Biochemist: The target is the tellurite resistance protein TerB from Devosia enhydra: MAKYTDVDGAMFSKRPISRNDSERLDVEAGDDPHLSVHISFMEAAVAAGMIIAHADGNASISEHRRIINLLKQHPVLRSFAVDDVAREMETHVIAFAADEATADQNAERRIADAHLTAAQFNALLGMCRSVLEADGVSNPKEVAALVRISAVRAV

The starting design is this minibinder: NLDIPDSELSWGLRLFRALPLIKARVNAAAVARLREADSERADEAEREAEEDNRRYREAFPEWVEEDRAERAREEGEGGQ

Here is the predicted structure of the unmutated complex.
């Protein structure tokens, strides 16, 4: 696997923007000029989707579809190569299959460790709310998961 | 149902295409673990994995059709 240390020409290349690259680069995206494109935001968004999908036990195919619908809502996420987003998803799917409780805790830690700005975190919560509201019928366990995610906000 | 070229798929559908592949790998690993442990459950787990894999593969054409209909509505003059 190639190292993610080359920042020149990295935007939209086959090589994904790495966590190290994001520490040296900020890319503005969306409607908020203070919101930045960050690999940590992609990682947090995938983790949040996985927490919601597994709120009621093992995720079904329909719940995985909802994760993809969540990820589709933000233009910043679509700036990443699909294979890199898919690899992040796969990491969580494997982890939840092996040990659901540990994977859930690790997904929360992923969000906390992303150190999102307030603007980025509000965008994440807005995406999550939109997915839950689209069904029209609240799932109490998914609502509780969203409340839990809202409490994770990194300092 | 991975025959459709990426140029015909939205970003979201390209992402969704990965999900059946992910599930196939996860399910294969789970069955392999049971067979290495000589578990009596290995045959049943393999049948469950095959059904699960089938469900994921068969959902993809449905979502491709829905996506194409939505895109046609958004792009067509009559769709406004």
């Amino acid at each position: 696997m190639a190292k993610y240390t080359d920042v020149d020409g990295a935007m939209f290349s086959k090589r994904p923007i790495s966590r190290n690259d994001s520490e040296r680069l900020d890319v503005e995206a969306g409607d908020d000029p203070h919101l930045s494109v960050h690999i940590s935001f992609m990682e947090a968004a995938v983790a949040a989707g996985m927490i919601i999908a597994h709120a009621d036990g093992n995720a079904s195919i329909s719940e995985h579809r909802r994760i993809i619908n969540l990820l589709k809502q933000h233009p910043v996420l679509r700036s990443f190569a699909v294979d890199d987003v898919a690899r992040e998803m796969e990491t969580h799917v494997i982890a939840f299959a092996a040990d659901e409780a540990t994977a859930d805790q690790n997904a929360e830690r992923r969000i906390a460790d992303a150190h999102l700005t307030a603007a980025q975190f509000n965008a994440l919560l807005g995406m999550c709310r939109s997915v839950l509201e689209a069904d029209g019928v609240s799932n109490p366990k998914e609502v509780a998961a969203l409340v839990r995610i809202s409490a994770v906000r990194a300092v | 149902n991975l025959d459709i070229p990426d140029s015909e798929l939205s970003w979201g559908l390209r992402l969704f295409r990965a999900l059946p592949l992910i599930k196939a790998r996860v399910n294969a690993a789970a069955v392999a673990r049971l067979r290495e442990a000589d578990s009596e459950r290995a045959d049943e787990a393999e049948r469950e994995a095959e059904e699960d894999n089938r469900r994921y593969r068969e959902a993809f054409p449905e979502w491709v059709e829905e996506d194409r209909a939505e895109r046609a509505r958004e792009e067509g003059e009559g769709g406004q």

Structural biologist: Every structure and outcome here is a computed prediction, untested by experiment.

Biochemist: What does P20V do? The binder's Pro20, in helix 1, has no steady contact with the target.

Structural biologist: It is predicted to boost binding, and this design becomes the running best. Val20 makes no steady contact either, but the binder's Val26 now reaches target Val93, and its Trp63 reaches target Asn69. Removing a proline may let the helix settle better.

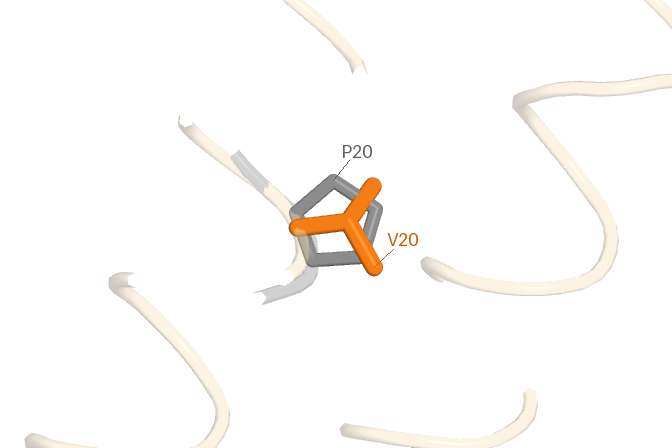
The P20V swap, with the old side chain gray and the new one orange; target residues, blue in close-ups, are too distant to appear. Each close-up shows one of several predicted models, with close polar atoms joined by dashes; the discussion ignores those that don't recur across predictions.

Biochemist: And R17K/L21G/Y56W? Arg17 and Leu21 lack steady contacts. Tyr56, in helix 2, rests against target Ile61 and His64, hydrogen-bonding to His64 and the backbone of Ser60 and Ile61.

Structural biologist: The modelled interaction is about as strong as before, so the running best stays. Trp56 keeps the packing without the hydrogen bonds. A large ring may be enough, though the other swaps could mask a difference.

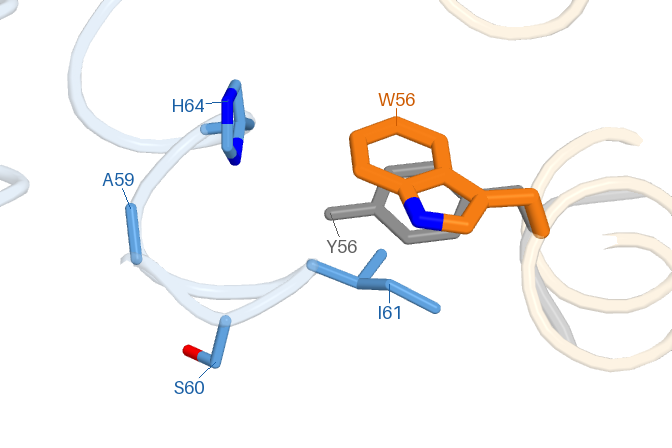
Y56W beside target Ser60, Ile61 and His64.

Biochemist: What about A18G/I22E/A59K? Ala18 grazes target Val82 and Ala86, Ile22 lies against Ala86, Glu90 and Val93, and Ala59 meets Ile61.

Structural biologist: Together they are predicted to diminish binding sharply, and the binder can no longer be placed reliably. Glu22 would put a negative charge on a mostly nonpolar patch beside target Glu90, and glycine can loosen a helix, but no swap can be singled out.

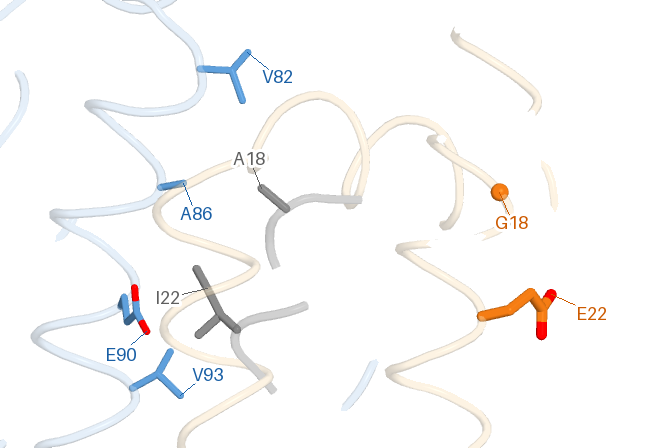
I22E and A18G laid onto the earlier pose, near target Val82, Ala86, Glu90 and Val93.

Biochemist: Take L19I/Y56M/E66Q. Leu19 touches target His64 and Met89, Tyr56 sits on Ile61 and His64, and Glu66 forms a salt bridge with Arg65.

Structural biologist: The modelled interaction gets weaker. Ile19 keeps its partners, Met56 packs without hydrogen bonds, and Gln66 holds target Arg65 by a hydrogen bond instead. Losing the ring, the charge pair or both could explain it.

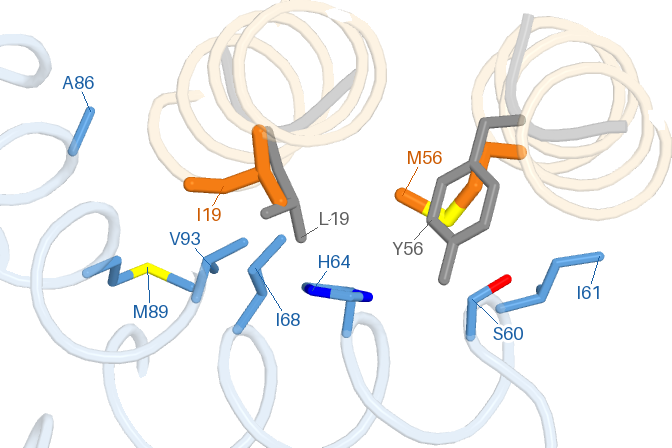
Y56M and L19I among target Ile61, His64 and Met89.

Biochemist: What if Y56V alone replaces the tyrosine on target Ile61 and His64?

Structural biologist: That is predicted to diminish binding. Val56 reaches only Ile61 and makes no hydrogen bonds. It is probably too short to cover the surface a ring covers.

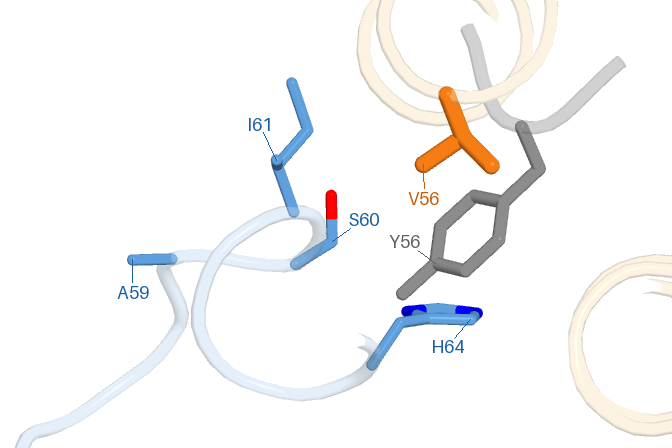
Y56V near target Ile61 and His64.

Biochemist: And Y56K, at that same site?

Structural biologist: Here the modelled interaction also gets weaker, although Lys56 touches both target residues and hydrogen-bonds to His64. Reach and that bond apparently cannot replace a broad aromatic face.

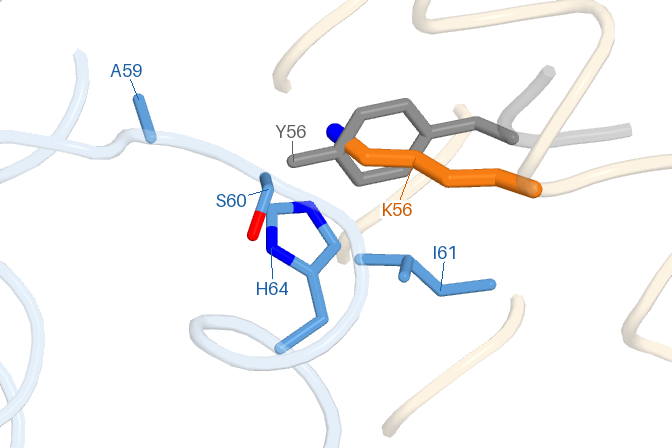
Y56K next to target Ile61 and His64.

Biochemist: The binder's Arg55 only brushes target Ile61. How does R55G fare?

Structural biologist: The swap is predicted to diminish binding. Gly55 still grazes Ile61, but neighbouring Tyr56 loses its hydrogen bonds to the target backbone. Glycine may make this stretch of helix 2 too flexible.

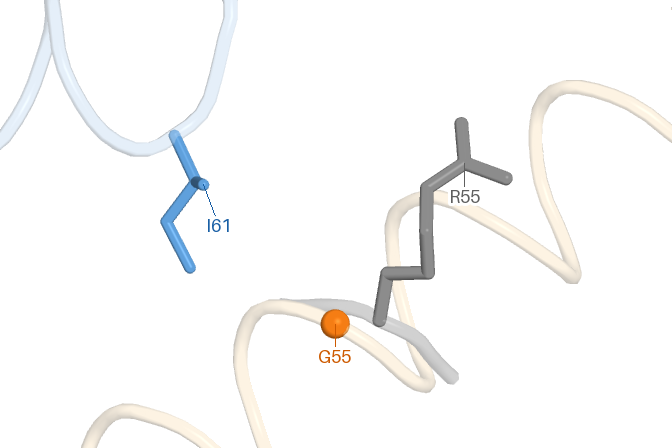
R55G near target Ile61.

Biochemist: What does L19V do, where leucine meets target His64 and Met89?

Structural biologist: Predicted binding is essentially unchanged, and we keep the running best. Val19 touches the same residues, so a smaller nonpolar side chain seems sufficient.

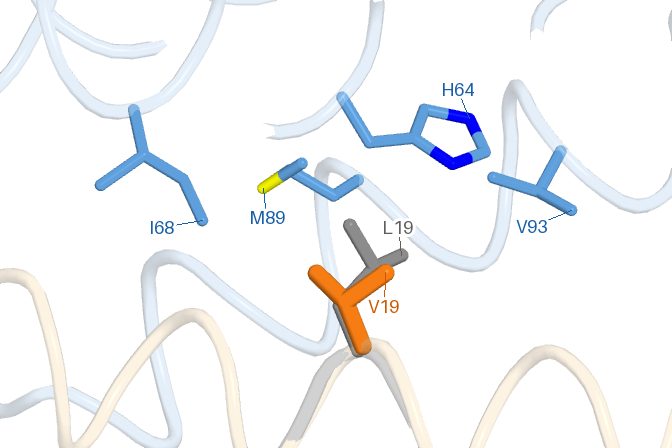
L19V with target His64 and Met89.

Biochemist: Consider Y56W/P61M/G79P. Tyr56 has its packing and hydrogen bonds around target His64. The binder's Pro61, in helix 2, and Gly79, in a loop, have no steady contacts.

Structural biologist: The modelled interaction gets stronger, making this the new running best. Trp56 lies on target Ile61 and His64 without hydrogen bonds, while Met61 and Pro79 make no steady contact. The binder's Val26 and Ala59 actually lose packing, so contacts don't explain the gain. Removing a helical proline may help, but the credit belongs to the set.

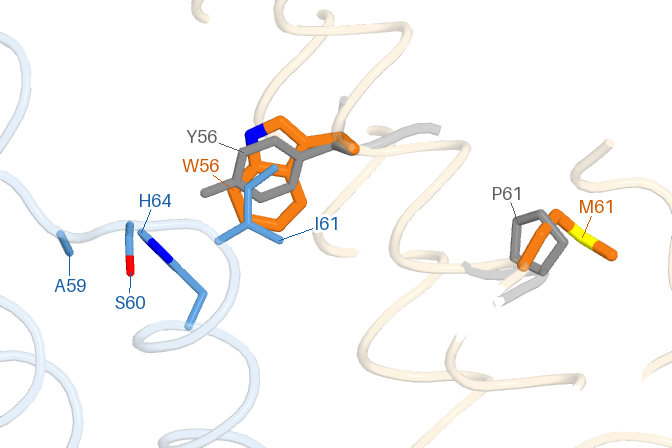
Y56W and P61M, with target Ser60, Ile61 and His64.

Biochemist: Ala59 now only skims target Ile61. What happens with A59L?

Structural biologist: It is predicted to diminish binding, even though Leu59 makes fuller contact with Ile61. The contacts offer no explanation; perhaps the extra bulk fits awkwardly.

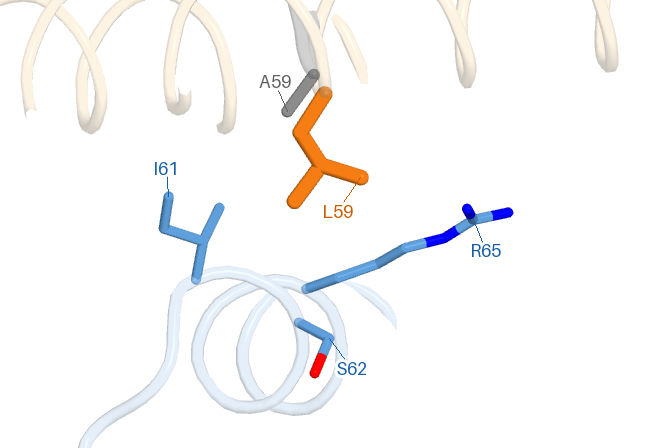
A59L beside target Ile61, Ser62 and Arg65.

Biochemist: How about R14Q/L15V/E66R? Arg14 leans on target Val82, Leu15 nestles among Ile68, Val82, Val85, Ala86 and Met89, and Glu66 pairs with Arg65.

Structural biologist: This design gives a weaker modelled interaction. Gln14 still touches target Val82, Val15 keeps only Ile68 and Val82, and Arg66 loses the salt bridge. Thinner packing and the reversed charge are both plausible causes.

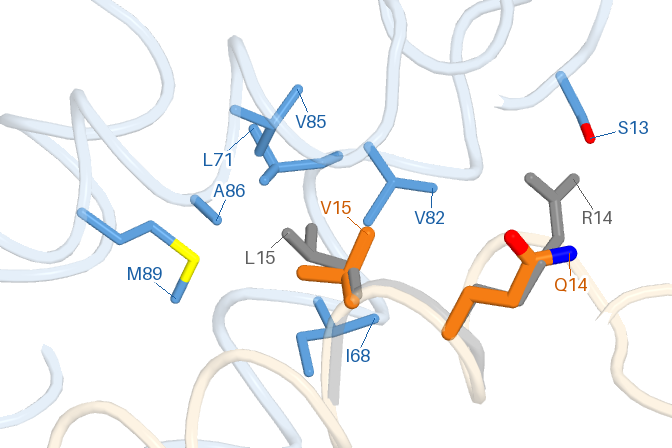
L15V and R14Q near target Ile68, Val82, Val85, Ala86 and Met89.

Biochemist: And W11I/I22Y/R25N? Trp11 fits among target Leu71, Lys72, Leu77, Arg78, Val82 and Val85, hydrogen-bonding to the backbone of Arg78 and Phe80. Ile22 covers Ala86, Glu90 and Val93, and Arg25 pairs with Glu90.

Structural biologist: The modelled interaction gets far weaker, leaving no trustworthy placement of the binder. Isoleucine has neither tryptophan's broad ring nor its side-chain hydrogen-bond donor, so I suspect a lost anchor, though the accompanying swaps may share the blame.

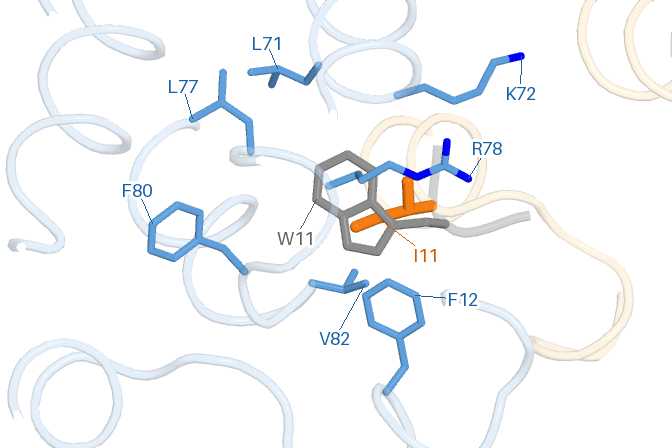
W11I among target Leu71, Lys72, Leu77, Arg78, Phe80 and Val82.

Biochemist: What comes of L19Y/R25E/A59P? Leu19 contacts target His64 and Met89, Arg25 has its salt bridge to Glu90, and Ala59 is just within reach of Ile61.

Structural biologist: The combination is predicted to diminish binding, and the binder shifts. Tyr19 meets target Met50, Ile67, Met89 and Val93 and hydrogen-bonds to Glu63. Glu25 sits near Glu90, and Pro59 grazes His64 and Ile68. The binder's Trp11 loses part of its grip. The bulky tyrosine or the helical proline may force the move.

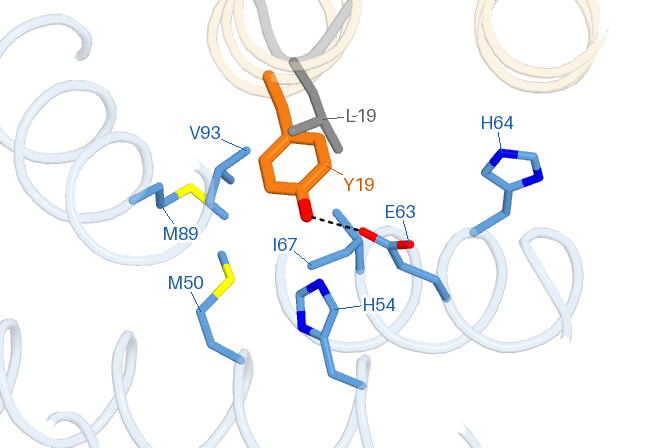
L19Y with target Met50, Glu63, Ile67, Met89 and Val93.

Biochemist: What about L15I, in the nonpolar patch running from target Ile68 to Met89?

Structural biologist: The modelled interaction holds about level, so it isn't carried forward. Ile15 keeps target Ile68, Val82 and Val85 but lets go of Ala86 and Met89. A nonpolar side chain of leucine's size seems to serve without those contacts.

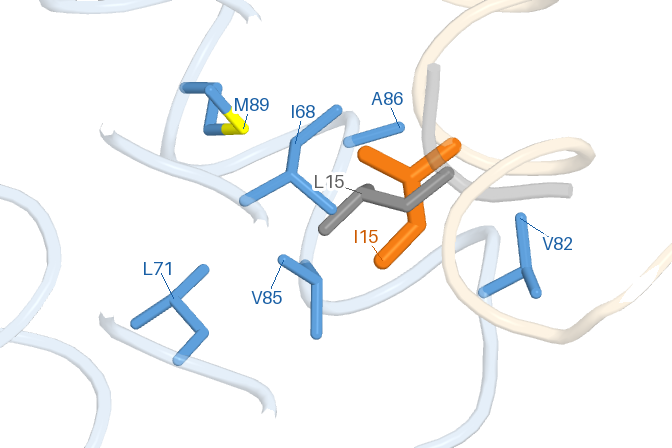
L15I among target Ile68, Val82, Val85, Ala86 and Met89.

Biochemist: And R25E by itself, replacing the arginine paired with target Glu90?

Structural biologist: Predicted binding hardly moves, and the running best stands. Glu25 puts like charges close together, so the salt bridge apparently contributes little, perhaps because water screens it. That points toward the other swaps in L19Y/R25E/A59P as the cause of that loss.

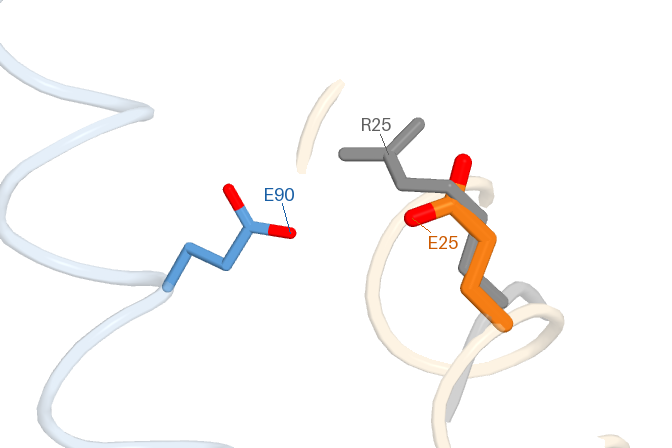
R25E beside target Glu90.

Biochemist: What does I22A do, given that Ile22 spans target Ala86, Glu90 and Val93?

Structural biologist: With that swap, the modelled interaction gets weaker. Ala22 touches only Glu90, so the lost nonpolar packing on Ala86 and Val93 is the likely reason.

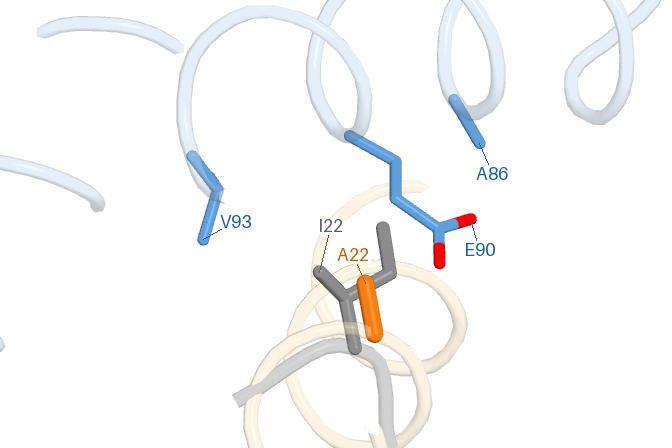
I22A facing target Ala86, Glu90 and Val93.

Biochemist: Which design comes out best overall?

Structural biologist: The one carrying P20V/Y56W/P61M/G79P, which is predicted to boost binding greatly over the start and has a confidently modelled interface: NLDIPDSELSWGLRLFRALVLIKARVNAAAVARLREADSERADEAEREAEEDNRRWREAFMEWVEEDRAERAREEGEGPQ

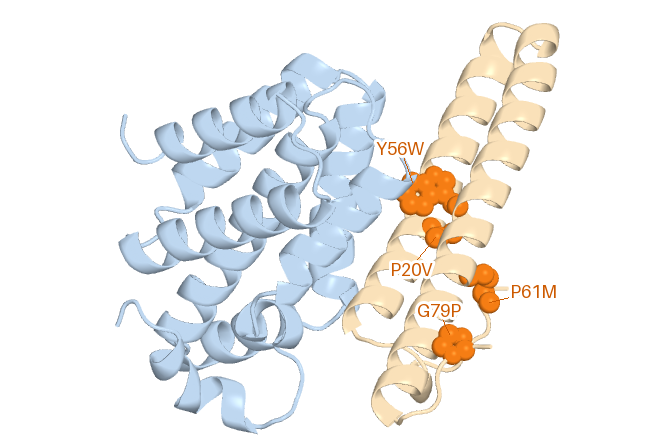
The final complex, with the target pale blue, the binder pale orange and the side chains that differ from the start as orange spheres.

Biochemist: So what does this target want from a binder?

Structural biologist: The predictions favor nonpolar packing along its helices. On binder helix 1, Trp11 appears to be the anchor near target Leu71 and Leu77, though it is never swapped alone. Position 15 suits leucine or isoleucine, position 19 leucine or valine, and position 22 isoleucine against target Ala86 and Val93. Phe16 adds packing on target Arg65 and Ile68.

On helix 2, they favor a large aromatic at 56, over target Ile61 and His64, and alanine over leucine at 59. Trp63 lies across target Arg65, Ile68 and Asn69. Glu66 may be worth keeping for its salt bridge to Arg65, whereas the charge at 25 matters little.

Both gains include removing a proline from a binder helix, which suggests that helix quality counts even away from the target. The predictions argue against glycine at 55, a nonaromatic side chain at 56 and trimming 22 to alanine. Less certainly, since these swaps come in combinations, they disfavor a bulky ring at 19, a ring or negative charge at 22, and proline at 59.